# Side-chain changes in a nanobody against a thioredoxin domain-containing protein

The target is a thioredoxin domain-containing protein from Microbacteriaceae.

Target sequence: MTVGRFLGTRPERGVPMSDPALVPGAALADAKVTTSDGRIVALSELLGGNPAVIHFMRTATCSACMAHGKVLGKLAEQGRLGTARVVFLTAGGAADAAQVEKVLTPPVAVAAVGADHSAFGLKRSGQFQQSATIVVDSDMVVRQATLAAMPHKSFDRVATIAAIDGMAAA

Starting nanobody, numbered sequentially along the chain: QVQLQESGGGLVQPGGSLRLSCAASGSIASLLYIGWYRQPPGKQREWVATILEEDITAYADSVKGRFAISRDNAKNTVYLQMNDLKPEDTAVYYCNADSERGESWGQGTQVTVSS

The predicted pose of the binder on its target:
Amino acid sequence: MTVGRFLGTRPERGVPMSDPALVPGAALADAKVTTSDGRIVALSELLGGNPAVIHFMRTATCSACMAHGKVLGKLAEQGRLGTARVVFLTAGGAADAAQVEKVLTPPVAVAAVGADHSAFGLKRSGQFQQSATIVVDSDMVVRQATLAAMPHKSFDRVATIAAIDGMAAA
Amino acid sequence: QVQLQESGGGLVQPGGSLRLSCAASGSIASLLYIGWYRQPPGKQREWVATILEEDITAYADSVKGRFAISRDNAKNTVYLQMNDLKPEDTAVYYCNADSERGESWGQGTQVTVSS
């Protein structure tokens, strides 16, 4: 068990205790995030009890992440994501979130996570930040995850929609 | 380390066209996605367009329908075709690539749209 990443956090009932990672069945950490106006809130408050598609941006200037955000925003507008919210999380602070919001507008929400994504179990090696897109249910349990070292590989549209559809059918 | 070199900027009249090129070199040139950003006079750098592998493209709302991004994988070069140019498109245009070693930026090419 890794100290400081999932301190006091346990998987939901019926899921074996394991290393904290973004895998189906794991509980997503309810870490604090910063909105573009400087408010610090728990991620769960941003999600408002809804399912979500969450993208962990490599950087606030990641052009592949911008492309993913345009695709996800369009899917949300088309009703393809059900009640799920779309949230983009960037490293940095309020100014970084504001920079991303110039590109990714509602229904995509943006917030900042501080130095890196380690609170959520994503790796960083030197200057290289792992990127991901995940689907969580209304209890913040991971239902699908696409993790990648290279950000252009960190979103799988088919898998994301399948996970959304699977939650609606259950 | 990736080296990026933009070219194709210049002075053009409103309604005109330009094609920008971004040539990538180094070990990551075949990997990737390349994005275009621009910095208008006195403003912050803003995203313009991205091309991913398999030619999946995305554009900023302000340029959609007027700009087209494409790539030639054999030459490790990405193009930005800019049509129906407007004075507000005046900016230094930068290409950007992301790799295992971090982001790389070109030096920029000036586009000026003026009558």

All structures here are computed, and the effect of each change is inferred from a predicted interface rather than measured.

## Leucine 32 to asparagine

The first variant changes leucine 32 to asparagine in the binder's CDR1, where the leucine only grazes the target's Met150 and His152. The change is expected to enhance affinity greatly, and this variant becomes the incumbent, the design on which further changes are built. Asn32 rests against His152. A closer fit to the histidine may help, although so modest a difference in contacts does not explain so large a gain.

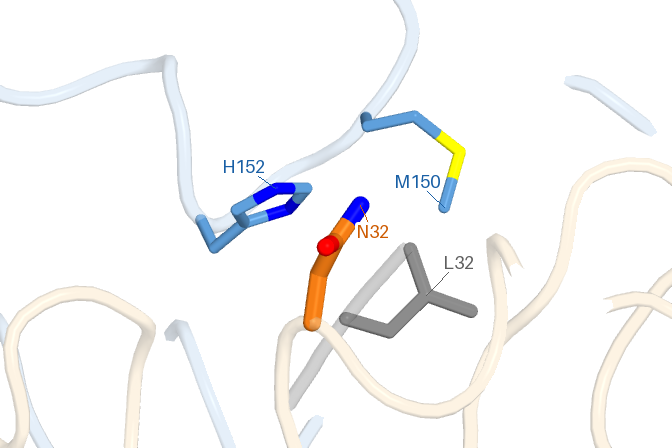
Leucine 32 to asparagine beside the target's Met150 and His152, with the old side chain in gray, the new one in orange and target residues in blue. In every panel, a dashed line is a polar contact in that particular model; the text follows the consensus of the predictions, so the two can differ.

## Glycine 35 to serine

Glycine 35, in CDR1, lies in faint contact with the target's Ser63. With serine in its place, the nanobody is expected to be a much weaker binder, and the incumbent stays. No reliable pose emerges. Glycine has no side chain, so a plausible reading is that even serine crowds the helix that carries Ser63.

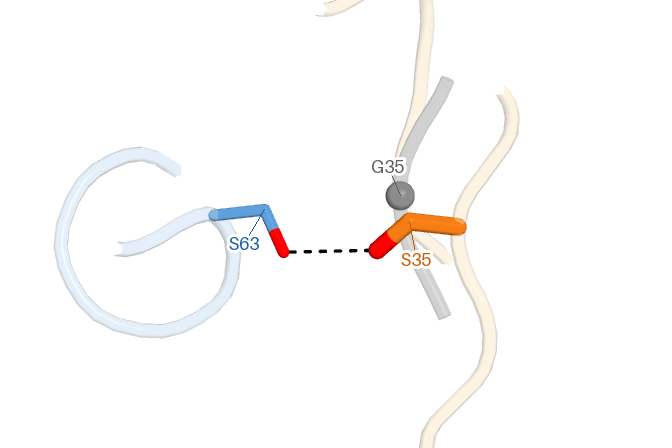
Glycine 35 to serine, shown with the target's Ser63.

## Glutamate 53 to aspartate

In CDR2, glutamate 53 lies against the target's His152 and forms a salt bridge with Lys153. Changing it to aspartate is predicted to diminish binding, so the change is dropped. Asp53 loses the bridge and hardly reaches His152. Elsewhere, the binder's Ala58 leaves the target's Lys70, while Asn32 gains a hydrogen bond to His152 and Trp105 meets Thr61. Aspartate keeps the charge but is one methylene shorter, which suggests that reach matters here.

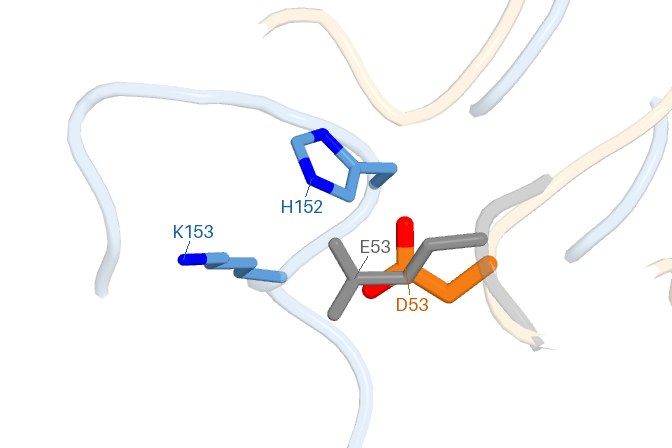
Glutamate 53 to aspartate, with His152 and Lys153 of the target.

## Leucine 52 to phenylalanine

Leucine 52 of CDR2 sits on the target's helical Ala64 and Ala67. When it becomes phenylalanine, the modelled interaction gets far weaker, and the incumbent is retained. The variant cannot be placed on the target with confidence. These small alanines probably allow a close approach that suits a branched aliphatic side chain but leaves too little room for a rigid ring.

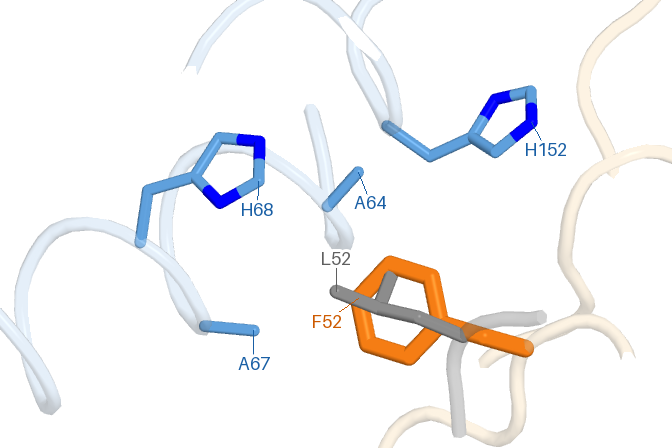
Leucine 52 to phenylalanine near the target's Ala64, Ala67, His68 and His152.

## Tyrosine 33 to serine

Tyrosine 33, in CDR1, spans the target's Ala64, Pro151 and His152. Replacing it with serine is predicted to be deleterious, and the tyrosine stays. Ser33 touches only Ala64. The binder's Asn32 and Asn96 gain hydrogen bonds to His152 and Ser63, respectively, and Asp98 meets Pro151, but these evidently do not compensate. Serine may be too short to connect Ala64 with His152.

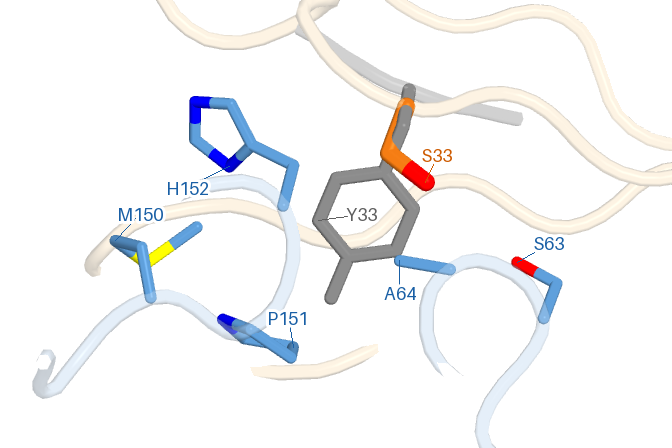
Tyrosine 33 to serine among the target's Ser63, Ala64, Met150, Pro151 and His152.

## Threonine 50 to arginine

Threonine 50 of CDR2 hydrogen-bonds to the backbone of the target's Ser63 and fits against both Ser63 and Ala67. Changing it to arginine is expected to reduce affinity sharply, and the change is discarded. The prediction gives no dependable pose. Arginine removes the hydroxyl and puts a long, charged side chain against an uncharged patch of helix, where it probably finds neither space nor a partner.

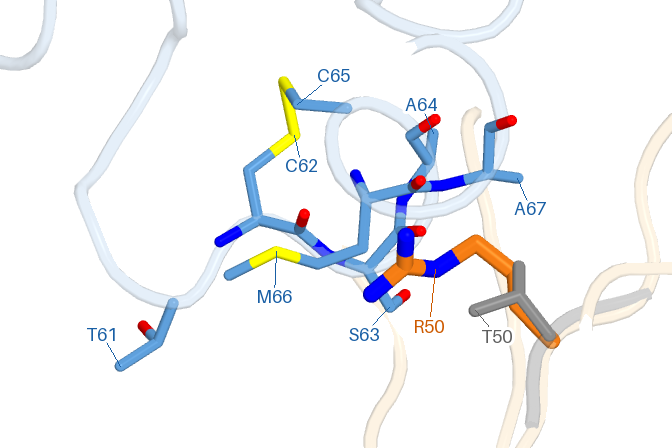
Threonine 50 to arginine, overlaid on the incumbent's pose beside the target's Thr61 through Ala67.

## Glutamate 53 to serine

This variant changes glutamate 53 to serine, replacing the side chain that contacts the target's His152 and pairs with Lys153. The modelled interaction becomes much weaker, leaving the incumbent in place. The variant's position on the target is uncertain. Serine gives up both length and negative charge, and the likely cost is the hold on both target residues.

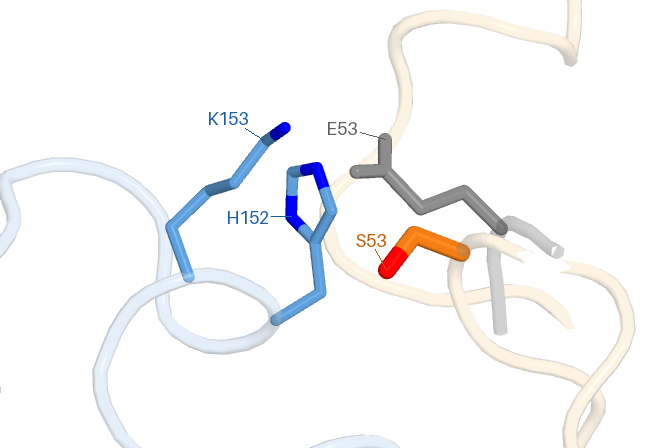
Glutamate 53 to serine, superimposed on the incumbent's pose with the target's His152 and Lys153.

## Tyrosine 33 to phenylalanine

Changing tyrosine 33 to phenylalanine removes the hydroxyl from the ring that covers the target's Ala64, Pro151 and His152. The change is predicted to be neutral and is not adopted. Phe33 preserves those contacts and adds Ser63, while the binder's Asn32 hydrogen-bonds to His152 and Tyr37 to the Ser63 backbone. The tyrosine hydroxyl appears to contribute little.

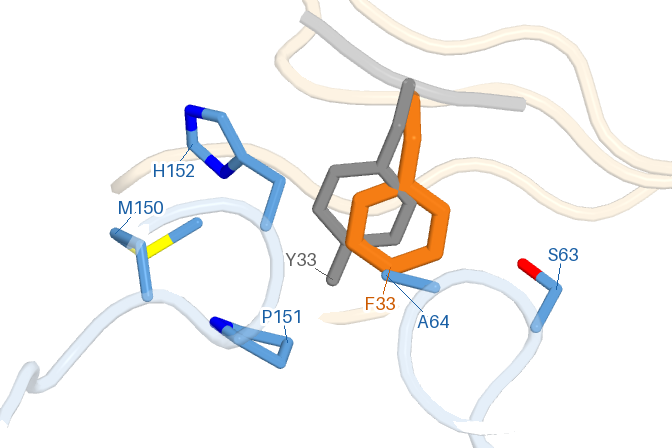
Tyrosine 33 to phenylalanine, with the target's Ser63, Ala64, Met150, Pro151 and His152.

## Glutamate 53 to glutamine

Changing glutamate 53 to glutamine puts a neutral amide of similar size in place of the group that lies on the target's His152 and bridges to Lys153. This variant is expected to be a far weaker binder and is set aside. Gln53 hydrogen-bonds to His152, but the salt bridge is gone. The binder's Tyr33 also loses His152 and its Gln44 loses a hydrogen bond to Lys102, although Asn32 and Asn96 gain bonds to His152 and Ser63. Since length is preserved, the comparison points to the importance of the negative charge.

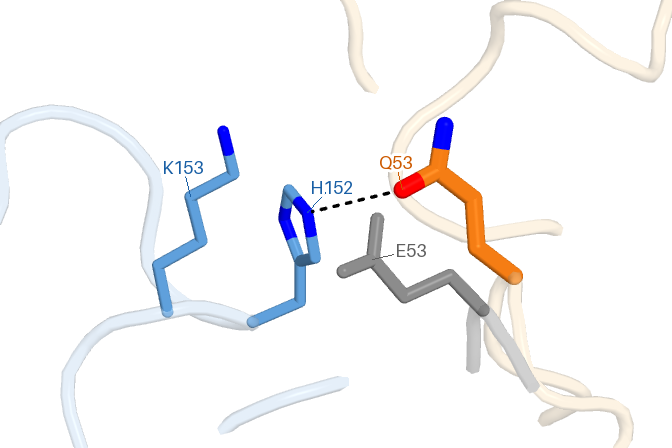
Glutamate 53 to glutamine beside His152 and Lys153 of the target.

## Isoleucine 34 to valine and serine 99 to threonine

This variant combines isoleucine 34 to valine in CDR1 with serine 99 to threonine in CDR3. Ile34 just brushes the target's Ser63, and Ser99 is in equally light contact with Arg58, Phe128 and Met150. The pair is predicted to boost binding, and both changes enter the incumbent. Val34 and Thr99 make the same marginal contacts, so the interface offers no explanation. An effect on the binder's own conformation is possible, and neither change can be credited alone.

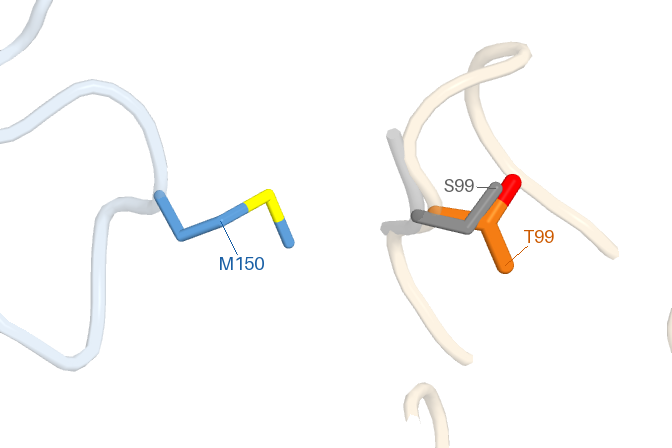
Serine 99 to threonine, shown with the target's Met150.

## Glutamate 53 to aspartate, with Val34 and Thr99

In the updated incumbent, glutamate 53 hydrogen-bonds to the target's His152, rests against it and bridges to Lys153. Aspartate in this setting is expected to reduce affinity, so glutamate remains. This time Asp53 keeps the salt bridge, but it loses its hold on His152. Charge alone therefore seems insufficient, and glutamate's extra length probably lets it engage both neighbors.

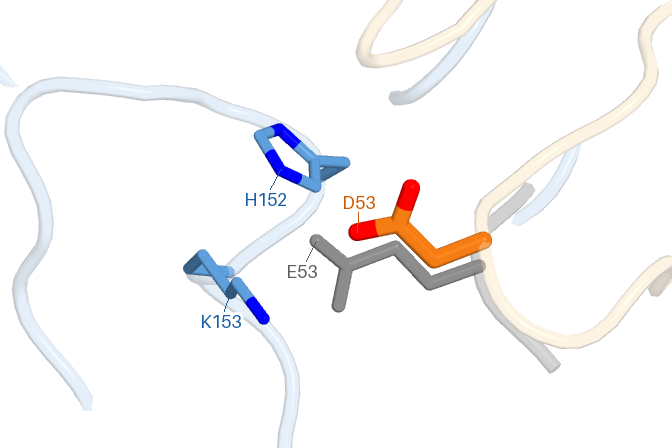
Glutamate 53 to aspartate next to the target's His152 and Lys153.

## Alanine 58 to serine

The binder's alanine 58, in CDR2, nestles against the target's Ala67 and Lys70. With serine here the modelled interaction gets weaker, and the incumbent is unchanged. Ser58 keeps Ala67 but loses Lys70, while the binder's Tyr33 picks up Ser63. A methyl group likely suits this patch better than a hydroxyl, which sheds water without gaining a hydrogen bond to the target.

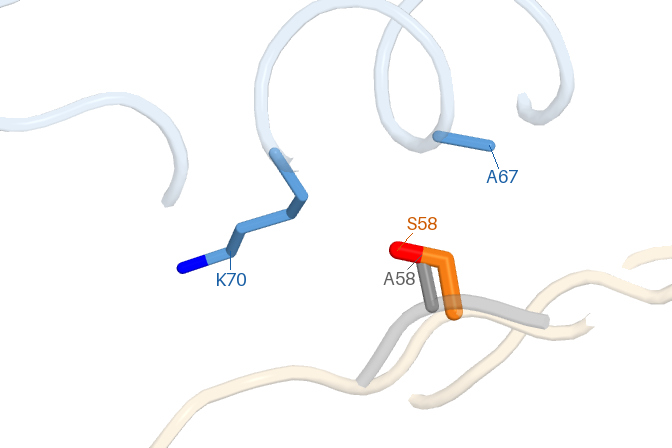
Alanine 58 to serine, with the target's Ala67 and Lys70.

## Glutamate 100 to lysine

Glutamate 100 of CDR3 leans on Phe128, in a strand of the target. Reversing its charge with lysine is predicted to be deleterious, and the change is not kept. Lys100 makes only glancing contact with the ring. The lost packing may account for the result, and a positive charge may also be unwelcome in a loop that lies near the target's Arg58.

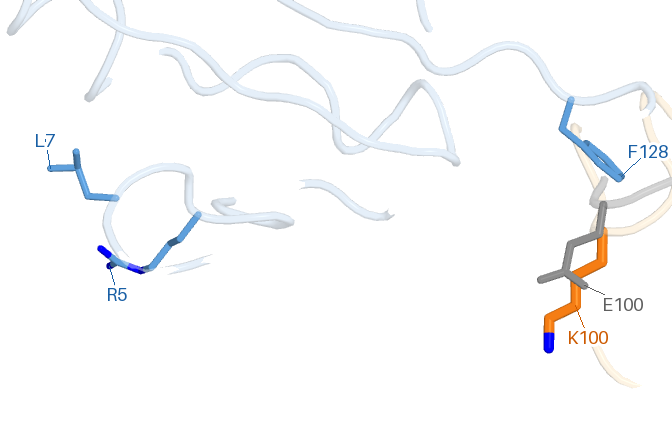
Glutamate 100 to lysine near the target's Arg5, Leu7 and Phe128.

## Aspartate 98 to methionine

Aspartate 98, also in CDR3, lies against the target's Arg58 and forms a salt bridge with it. Changing it to methionine is expected to enhance affinity, and the variant takes over as incumbent. Met98 stays against Arg58 and extends to Phe128 and Met150. The binder's Glu103 now supplies a salt bridge to Arg58 and gains a backbone hydrogen bond with Gln127. The likely advantage is that a flexible, nonpolar side chain covers a hydrophobic patch while the arginine still has an acidic partner.

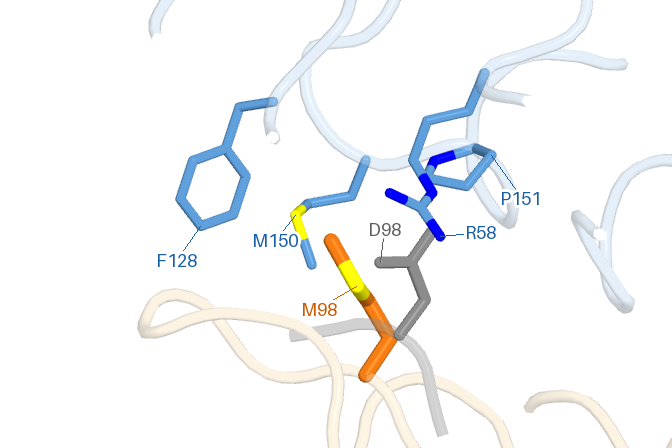
Aspartate 98 to methionine among the target's Arg58, Phe128, Met150 and Pro151.

## Asparagine 32 to leucine and glutamate 53 to aspartate

Here asparagine 32 to leucine is paired with glutamate 53 to aspartate. Asn32 now contacts the target's Met150 and His152, while Glu53 holds His152 by packing and a hydrogen bond and bridges to Lys153. Together the changes are expected to leave affinity about the same, and the incumbent stands. Leu32 contacts the same residues as the asparagine, Asp53 retains only the salt bridge, and the binder's Met98 loses Phe128.

The earlier predictions disfavor each of these residues separately, and the contacts do not explain why the pair is tolerated. Their effects apparently depend on the surrounding sequence.

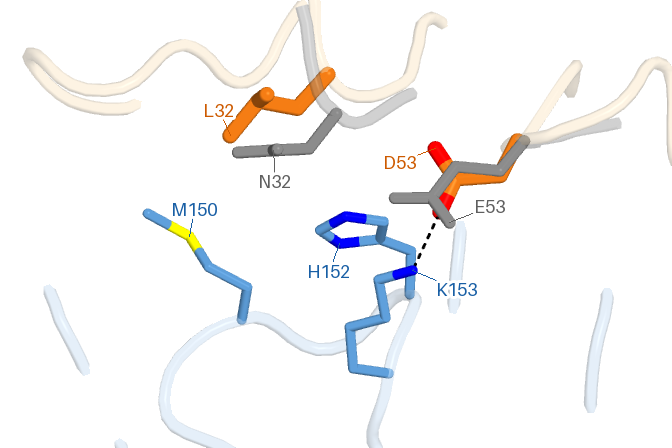
Asparagine 32 to leucine and glutamate 53 to aspartate, with the target's Met150, His152 and Lys153.

## Asparagine 32 to tyrosine

Changing asparagine 32 to tyrosine brings a ring to the position that contacts the target's Met150 and His152. The modelled interaction is essentially unchanged, and asparagine is retained. Tyr32 lies against the same residues, while the binder's Met98 again loses Phe128. In this background, position 32 seems able to reach the target with quite different side chains.

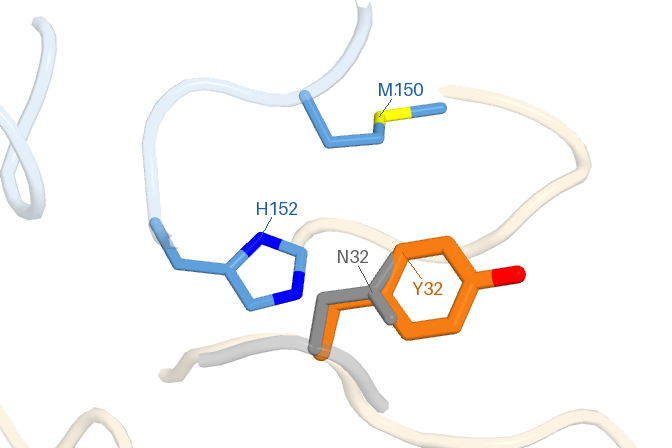
Asparagine 32 to tyrosine beside the target's Met150 and His152.

## Tyrosine 33 to asparagine

This variant changes tyrosine 33 to asparagine, removing the ring that lies over the target's Ala64, Pro151 and His152. It is expected to be a stronger binder and becomes the incumbent. Asn33 keeps contact with Ala64 and His152 and adds a hydrogen bond to the Ala64 backbone. Among the other binder residues, Met98 takes over Pro151, Thr50 gains a hydrogen bond to Ser63, and Glu53 settles against Lys153, while Asn32 loses Met150 and Trp47 loses Ser63.

A ring is evidently not required. Asparagine, like tyrosine and phenylalanine but unlike serine, spans Ala64 and His152, and its backbone hydrogen bond may supply the extra benefit.

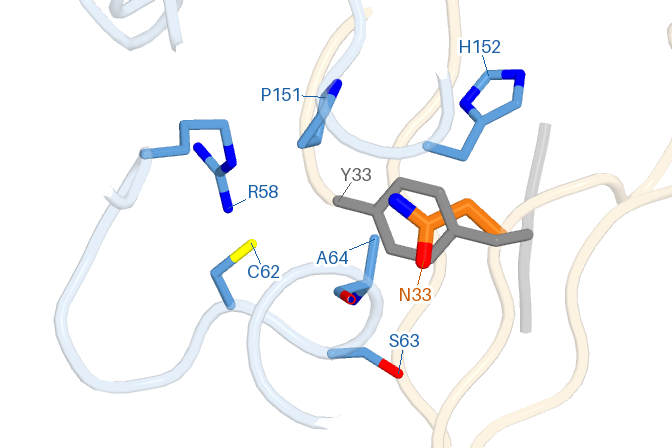
Tyrosine 33 to asparagine, with the target's Arg58, Cys62, Ser63, Ala64, Pro151 and His152.

## Leucine 52 to phenylalanine and arginine 101 to isoleucine

Leucine 52 to phenylalanine in CDR2 is combined with arginine 101 to isoleucine in CDR3. Leu52 now fits against the target's Ala64, Ala67 and His152, whereas Arg101 only skims Phe128. The combination is predicted to diminish binding severely, and neither change is carried forward. No trustworthy pose is obtained. Phe52 alone had a similar effect, making crowding there a likely cause, but the contribution of Ile101 is unknown.

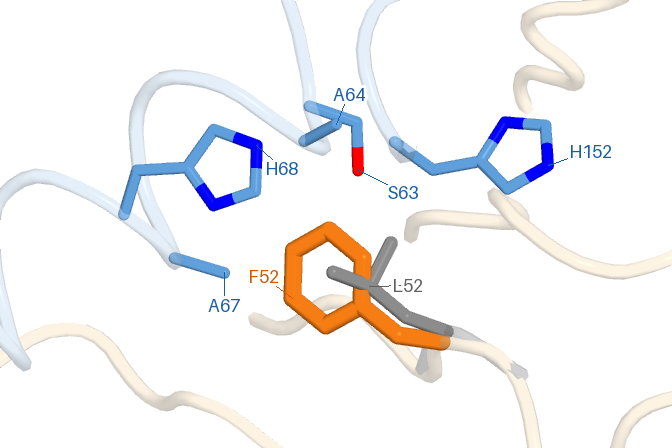
Leucine 52 to phenylalanine, overlaid on the incumbent's pose with the target's Ser63, Ala64, Ala67, His68 and His152.

## What the target asks of a binder

The best design overall carries Asn32, Asn33, Val34, Met98 and Thr99. It has a confidently modelled interface and is expected to be a much stronger binder than the starting nanobody.

Final sequence: QVQLQESGGGLVQPGGSLRLSCAASGSIASLNNVGWYRQPPGKQREWVATILEEDITAYADSVKGRFAISRDNAKNTVYLQMNDLKPEDTAVYYCNAMTERGESWGQGTQVTVSS

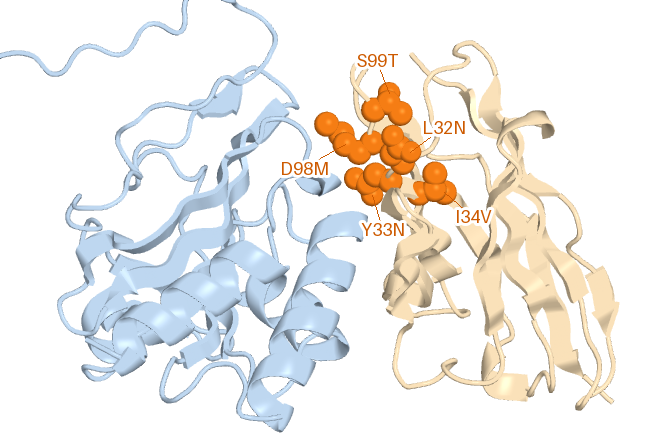
The whole final complex, with the target in pale blue, the binder in pale orange and the side chains that differ from the start as orange spheres.

Against the target's helix from Ser63 to Lys70, the predictions favor a close fit by the binder's Gly35, Thr50, Leu52 and Ala58. Asn33, Gly35, Tyr37 and Thr50 provide hydrogen bonds at the start of this helix. Framework residues, left unvaried, extend the interface: Trp47 covers the target's Met66, Lys70 and Val103, Asp61 pairs with Lys70, and Gln44 bonds to Gln99.

At the target's His152 and Lys153, the favored partner is glutamate at binder position 53, offering both charge and reach. Position 33 does best with an amide that spans Ala64 and His152. Asparagine serves at position 32, although that site is permissive in the later designs. Around the target's Arg58, Phe128 and Pro151, the predictions favor a flexible hydrophobic side chain at binder position 98, with Glu103 balancing the arginine and glutamate retained at position 100.

The changes they most strongly disfavor are added bulk at binder positions 35, 50 and 52 and loss of the negative charge at 53. Serine at 33 or 58, lysine at 100 and aspartate on its own at 53 are also predicted to weaken binding.